Biochemist: The target is a ChrB N-terminal domain-containing protein from Actinomycetes: MWRELRRAGATLLGQGVWAVPDAPVFADGIARTEELAERGDGEVTVLAASGRNESDAARLEALFTAERSEEWAEFISDCANFDAEIDKEIRIAKFTIAELEEEEHSLERLRRWHRELTARDVFGAPEVTEANQQLKHCIERLAGYTERVFTALHQL

The starting nanobody, numbered sequentially along its chain, is: QVQLQESGGGLVQPGSSLRLSCAASGFDFDRNLMAWVRQAPGKGPEWVSSIDTSGSRSWYATSVKGRFSISRDNPSKTLYLQMNSLRPEDSAVYYCAKKAVSSRGGDYDYRGQGTQVTVSS

Predicted complex (target, then binder):
Amino acid sequence: MWRELRRAGATLLGQGVWAVPDAPVFADGIARTEELAERGDGEVTVLAASGRNESDAARLEALFTAERSEEWAEFISDCANFDAEIDKEIRIAKFTIAELEEEEHSLERLRRWHRELTARDVFGAPEVTEANQQLKHCIERLAGYTERVFTALHQL
Amino acid sequence: QVQLQESGGGLVQPGSSLRLSCAASGFDFDRNLMAWVRQAPGKGPEWVSSIDTSGSRSWYATSVKGRFSISRDNPSKTLYLQMNSLRPEDSAVYYCAKKAVSSRGGDYDYRGQGTQVTVSS
């Protein structure tokens, strides 16, 4: 049950209490958690709640956004890993269709992950600007690698 | 063969420091981004930190930022994690990891046994 809440992007407040923003993107995860509770011996209670004042509301938003910031930092480091892989393939002159397909698959996973993080980041983590720039850079690197692969194959 | 061997863990009190080491062999360490991943009992793997090939840039999970420091020594093929101000929630097995090109969120290529860090009063 807690695994489904974590997968949905819920924030642990402690003592078995979890919070999510009241947004459509989280609705399926809440529904899945309720289904798991009904199939097991556990129970779940879902409440609509808000901060008593702007300070409490901002504190909850900051806790949630801090978790998104961690996810963005990992994403950005993975973009750097993709860029280093393209550098390596160019350096060793590995210009094959098979390798191009591997790199295309890798970029598609980054694009999907970026979409998922964007959908969850309802309050706007500061890392989003760099994450967007890094993904754009990865797209440009793959386009350049693609041209090199087809150029190399044409000269055989 | 790719080999990663973690060391430096132990049983310590809250507020203590530890320095983890990872000896790497069997691959081009200098040209691979490296990461630390931890796993507490009954939990999935959790990304802790990553470092680029030269060591000029590093990334941290929010829960460890400001307390942990990742570094590498490319001549000795060694990755480090300096852990300061340790908390009970930092208790886990820590793994050195080489990230797979196609990996996503928690999908790491780690080959060692890990090193146990236990923080308790």

Structural biologist: Every structure and outcome here is a computed prediction, not a laboratory measurement.

Biochemist: Would the K99G variant be preferred over the starting design, our reference, for engaging the target?

Structural biologist: No, the reference is predicted to bind far better. Lys99 in CDR3 forms salt bridges with the target's Glu74 and Asp78 and rests against the latter. Glycine offers these acids neither charge nor reach, which probably explains why no reliable binding position emerges.

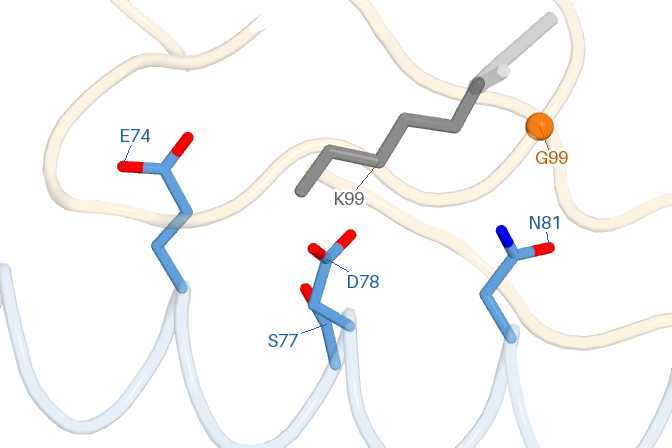
K99G overlaid on the reference pose near target Glu74 and Asp78, with the old residue gray, the new one orange and the target's residues blue. Here and below, any dashes link polar atoms that lie close in one sampled model; a bond that most other predictions lack is treated as absent in the text.

Biochemist: What would you expect W59N to do to binding strength?

Structural biologist: Probably weaken it. Trp59 in CDR2 lies across the target's Ile76, Ser77 and Ala80. With asparagine, the nanobody's placement becomes uncertain. A small polar amide presumably cannot cover this largely nonpolar patch of helix as the broad indole ring does.

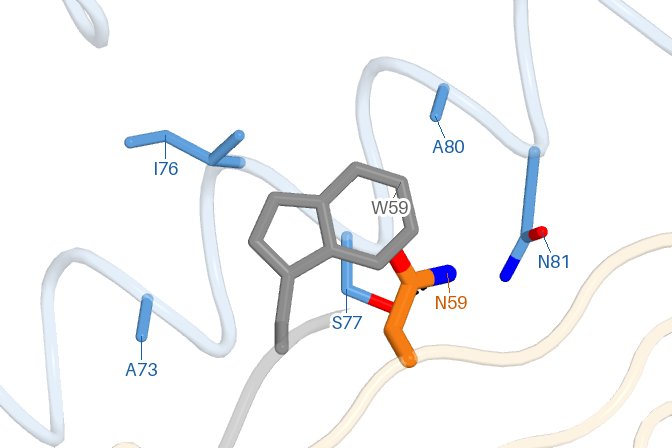
W59N beside target Ile76, Ser77 and Ala80.

Biochemist: How would you describe the impact of L33I?

Structural biologist: Negative, most likely. Leu33 in CDR1 sits against the target's Ala80 and Asn81, whereas the isoleucine variant has no dependable pose. The two side chains are equal in size, so shape may be responsible.

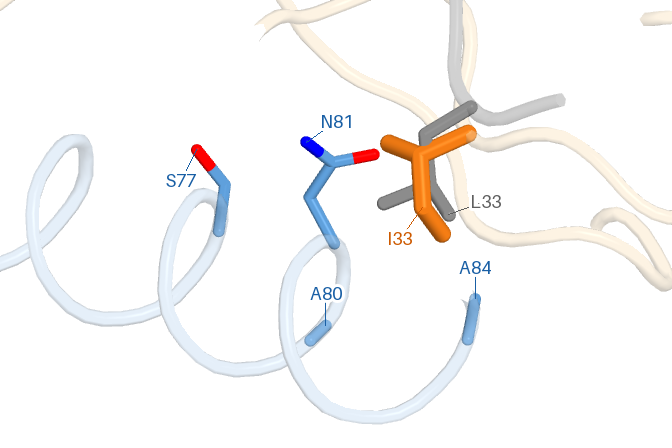
L33I next to target Ala80 and Asn81.

Biochemist: Does S50G outperform the reference?

Structural biologist: No, it is predicted to underperform badly. Ser50 in CDR2 only grazes the target's Ser77, yet with glycine the complex cannot be placed with confidence. So light a contact does not explain so large a loss.

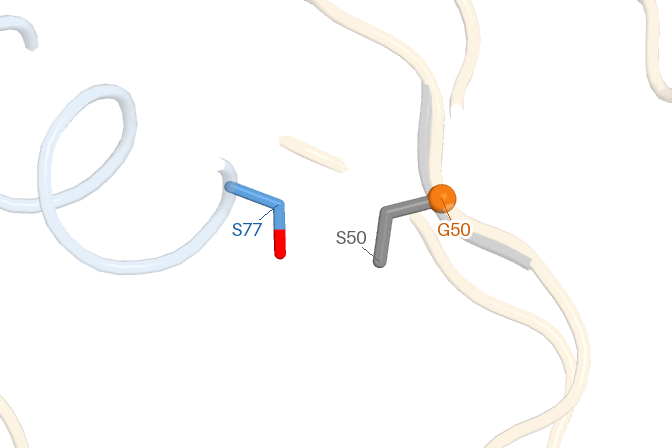
S50G overlaid on the reference pose beside target Ser77.

Biochemist: How does R31D affect the thermodynamic favorability of binding?

Structural biologist: It is predicted to go up. Arg31 in CDR1 presses against the target's Arg91, bringing positive charges together. Aspartate instead makes a salt bridge with Arg91 and leans on target Lys88. Turning repulsion into attraction is the likely benefit, although the binder's Leu33 loses contact with target Ala80. This variant becomes the reference.

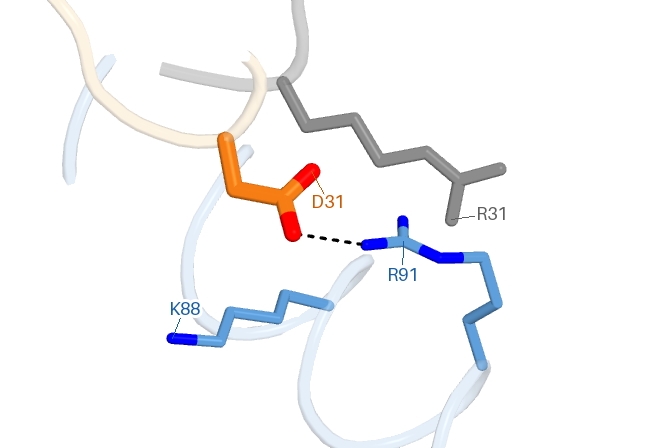
R31D with target Lys88 and Arg91.

Biochemist: Does binding rise after A100Y?

Structural biologist: No, it is expected to fall. Ala100 in CDR3 brushes the target's Asn81, and the much larger tyrosine only skims Asn81 and Arg109. The binder's Leu33 even regains target Ala80, so the contacts leave the decline unexplained.

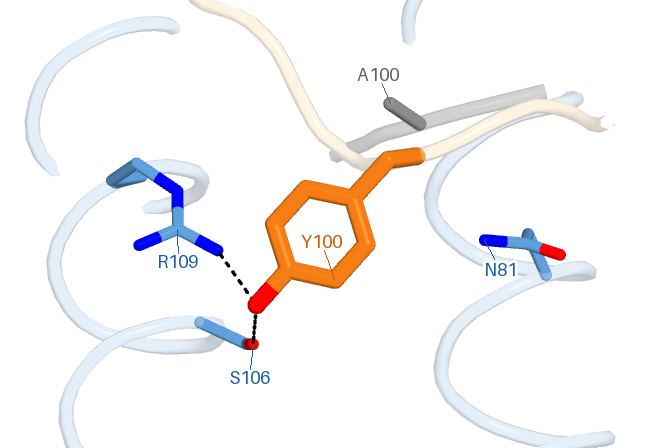
A100Y near target Asn81, Ser106 and Arg109.

Biochemist: Would S102T be preferred over the reference?

Structural biologist: No, neither is predicted to bind better. Ser102 in CDR3 hardly reaches the target's Arg109, and threonine makes similarly faint contact with Ser106 and Arg109. The extra methyl group seems to add little, and serine stays.

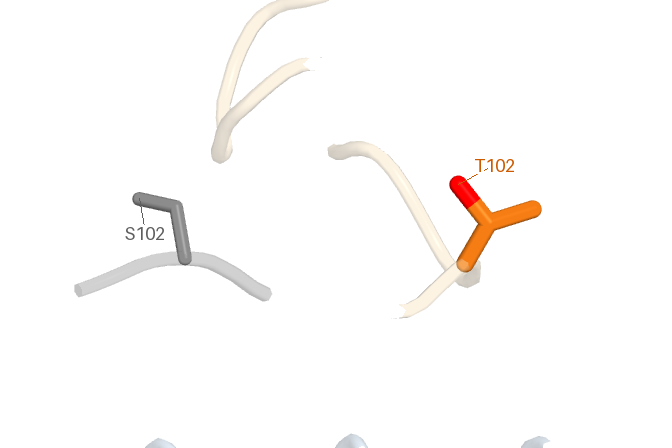
S102T, with the previous binder superimposed on the new pose.

Biochemist: What should L33V do to binding strength, if anything?

Structural biologist: Probably strengthen it. Leu33 now packs against only the target's Asn81. Valine meets both Ala80 and Asn81, and its backbone hydrogen-bonds to Asn81. Elsewhere, the binder's Ser50 gains a hydrogen bond to target Ser77, and its Trp59 reaches target Ala73. Valine may let this face settle more snugly on the helix. The reference now carries R31D and L33V.

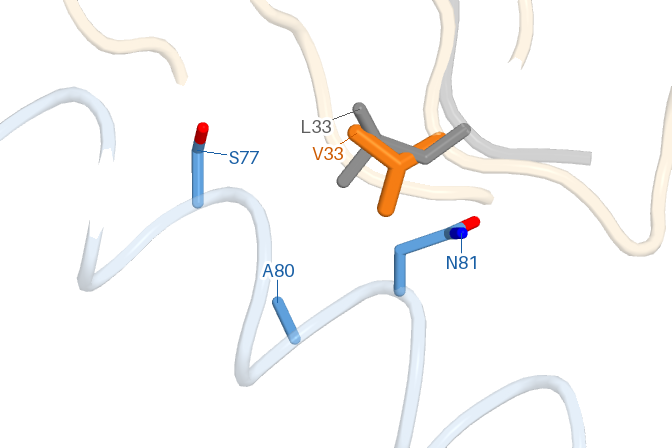
L33V beside target Ser77, Ala80 and Asn81.

Biochemist: What is the impact of Y108H on binding?

Structural biologist: Negligible, most likely. Tyr108 in CDR3 lightly touches the target's Glu74 and Asp78, while histidine keeps no consistent contact. The binder's Lys99 picks up a salt bridge to target Glu74, perhaps offsetting a small loss. Tyrosine is retained.

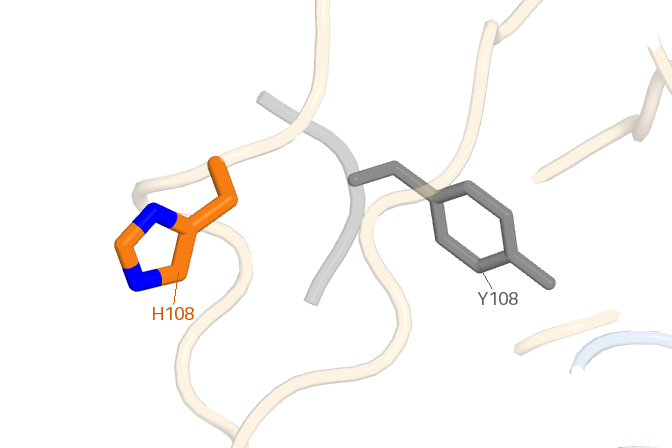
Y108H, with the previous binder superimposed on the new pose.

Biochemist: Does the S50N variant outperform the reference at binding?

Structural biologist: No, it falls far short in the prediction. Asparagine keeps serine's hydrogen bond to target Ser77 and also presses against that residue, but the nanobody shifts. The binder's Lys99 stops packing against target Asp78, although its Arg104 gains a salt bridge with target Glu116. The larger side chain may not fit without disturbing its neighbors.

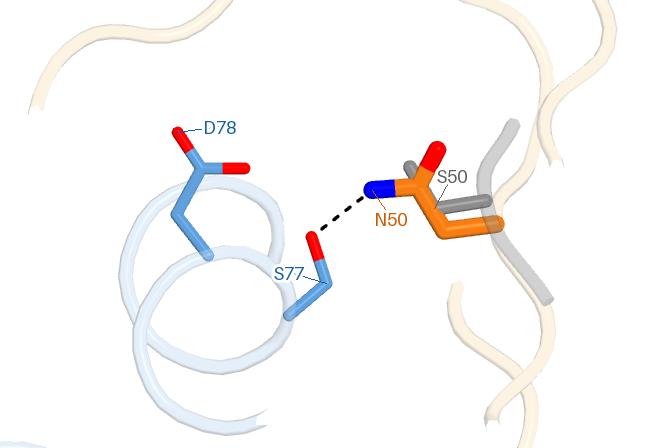
S50N near target Ser77 and Asp78.

Biochemist: How is the favorability of binding affected by W59A?

Structural biologist: It is computed to drop sharply. Trp59 covers the target's Ala73, Ile76, Ser77 and Ala80, whereas alanine scarcely reaches Ser77. The pose moves, the binder's Asp31 switches its salt bridge from target Arg91 to Lys88, and its Val33 loses target Ala80. Together with W59N, this suggests that the large ring seats the whole interface.

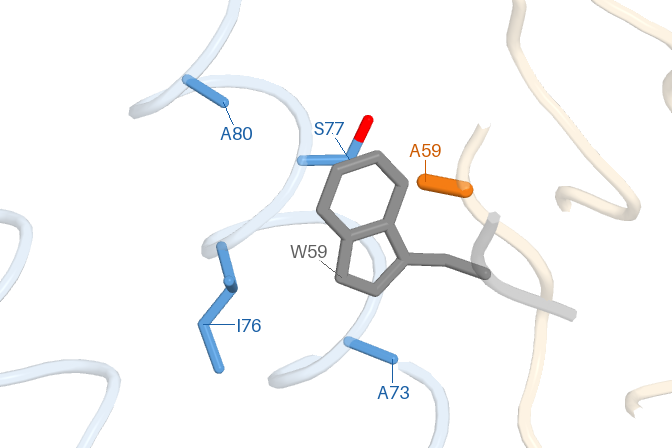
W59A facing target Ala73, Ile76, Ser77 and Ala80.

Biochemist: Can you tell whether binding rises after V33F?

Structural biologist: It is predicted to stay about flat. Phenylalanine keeps the target's Ala80 and Asn81 and adds Ala84, but lacks valine's backbone hydrogen bond. As the nanobody repositions, its Asp31 gains a salt bridge to target Lys88 and its Ser50 loses the bond to target Ser77. Gains and losses appear to cancel, so size alone does not govern position 33. Valine stays.

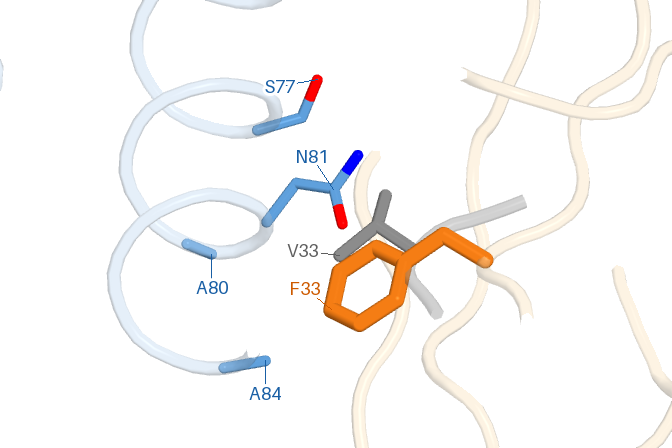
V33F alongside target Ala80, Asn81 and Ala84.

Biochemist: Would D31T be preferred for engaging the target?

Structural biologist: No, the reference is expected to bind better. Asp31 pairs with the target's Arg91 and rests on Lys88, while neutral threonine only brushes these and Ala84. The bond from binder Ser50 to target Ser77 also disappears. This basic patch seems to reward a negative charge, beyond the mere absence of a positive one.

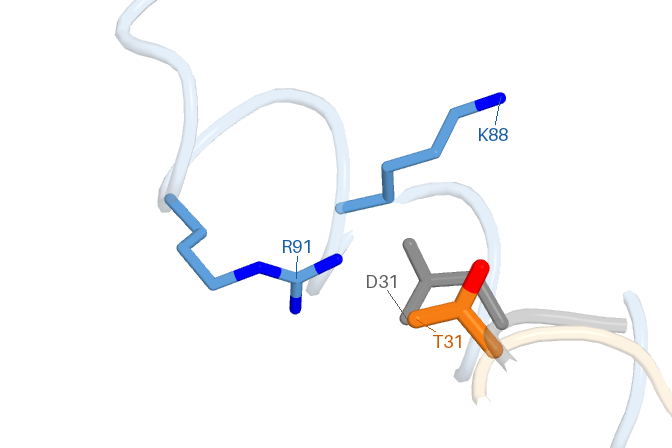
D31T with target Lys88 and Arg91.

Biochemist: What would you expect from S102G?

Structural biologist: Probably stronger binding. Serine's glancing contact with target Arg109 gives way to a hydrogen bond from the glycine backbone to target Asp78. The binder's Lys99 backbone now bonds to target Asn81, and its Val101 settles against target Asn81 and Phe82. Glycine's flexibility may let CDR3 lie closer, outweighing the hydrogen bonds lost from binder Val33 and Ser50. S102G joins the reference.

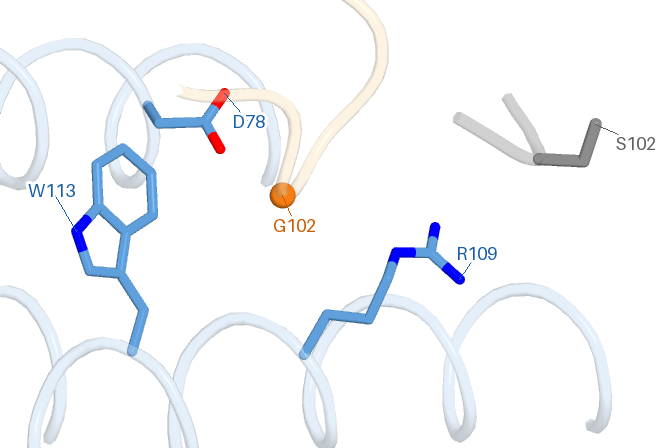
S102G near target Asp78, Arg109 and Trp113, with the previous binder superimposed on the new pose.

Biochemist: How would you describe the effect of S50T?

Structural biologist: Negative, most likely. Ser50 is now only in light contact with target Ser77, and threonine both hydrogen-bonds to it and packs against it. The binder's Thr62 and Ser63 also gain bonds to target Glu70. However, binder Asp31, Val33 and Trp47 lose their packing against target Lys88, Ala80 and Glu70, respectively. As with asparagine, extra bulk seems to improve a local contact at the expense of the wider fit. Serine stays.

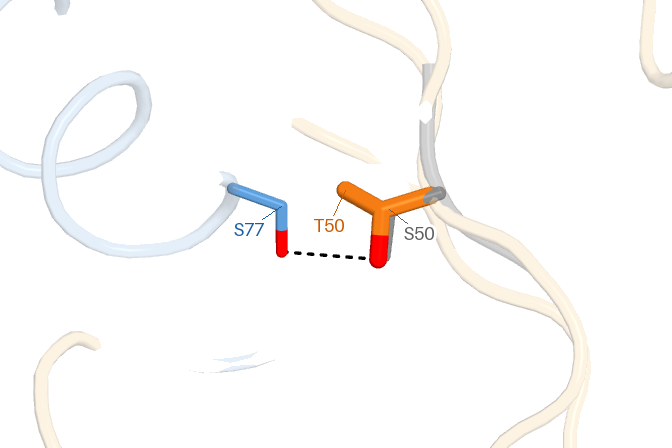
S50T beside target Ser77.

Biochemist: Which design comes out best overall?

Structural biologist: The one carrying R31D, L33V and S102G. It is predicted to bind far better than the start, and its interface is modelled with confidence: QVQLQESGGGLVQPGSSLRLSCAASGFDFDDNVMAWVRQAPGKGPEWVSSIDTSGSRSWYATSVKGRFSISRDNPSKTLYLQMNSLRPEDSAVYYCAKKAVGSRGGDYDYRGQGTQVTVSS

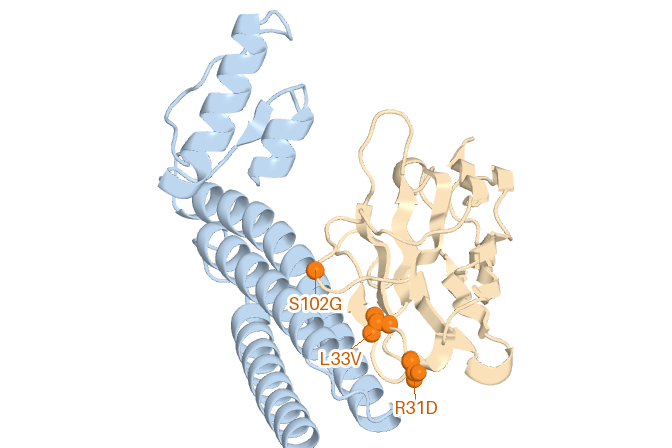
The final complex, with the target pale blue, the nanobody pale orange and the mutated residues as orange spheres.

Biochemist: So what does this target want from a binder?

Structural biologist: The predictions favor close packing along the target helix that carries Ala73, Ser77, Ala80 and Asn81. The binder's Trp59 supplies a broad aromatic surface there, and both smaller replacements do worse. Framework Trp47 extends that surface, though it is untested. At binder position 33, valine beats leucine, phenylalanine roughly matches valine, and isoleucine does poorly in the starting design, so fit seems to count more than size.

They also favor complementary charges: an acid at binder position 31 facing target Lys88 and Arg91, and lysine at 99 facing target Asp78. The binder's Arg57 and Arg104 pair with target Glu130 and Glu116, though no variant tests them. Binder position 50 does best with serine, and 102 with glycine, whose backbone reaches target Asp78.

The changes to avoid in the binder, by these predictions, are a positive charge at 31, stripping the side chain from Trp59 or Lys99, tyrosine at 100, and either shrinking or enlarging Ser50, even when the larger residue adds a contact.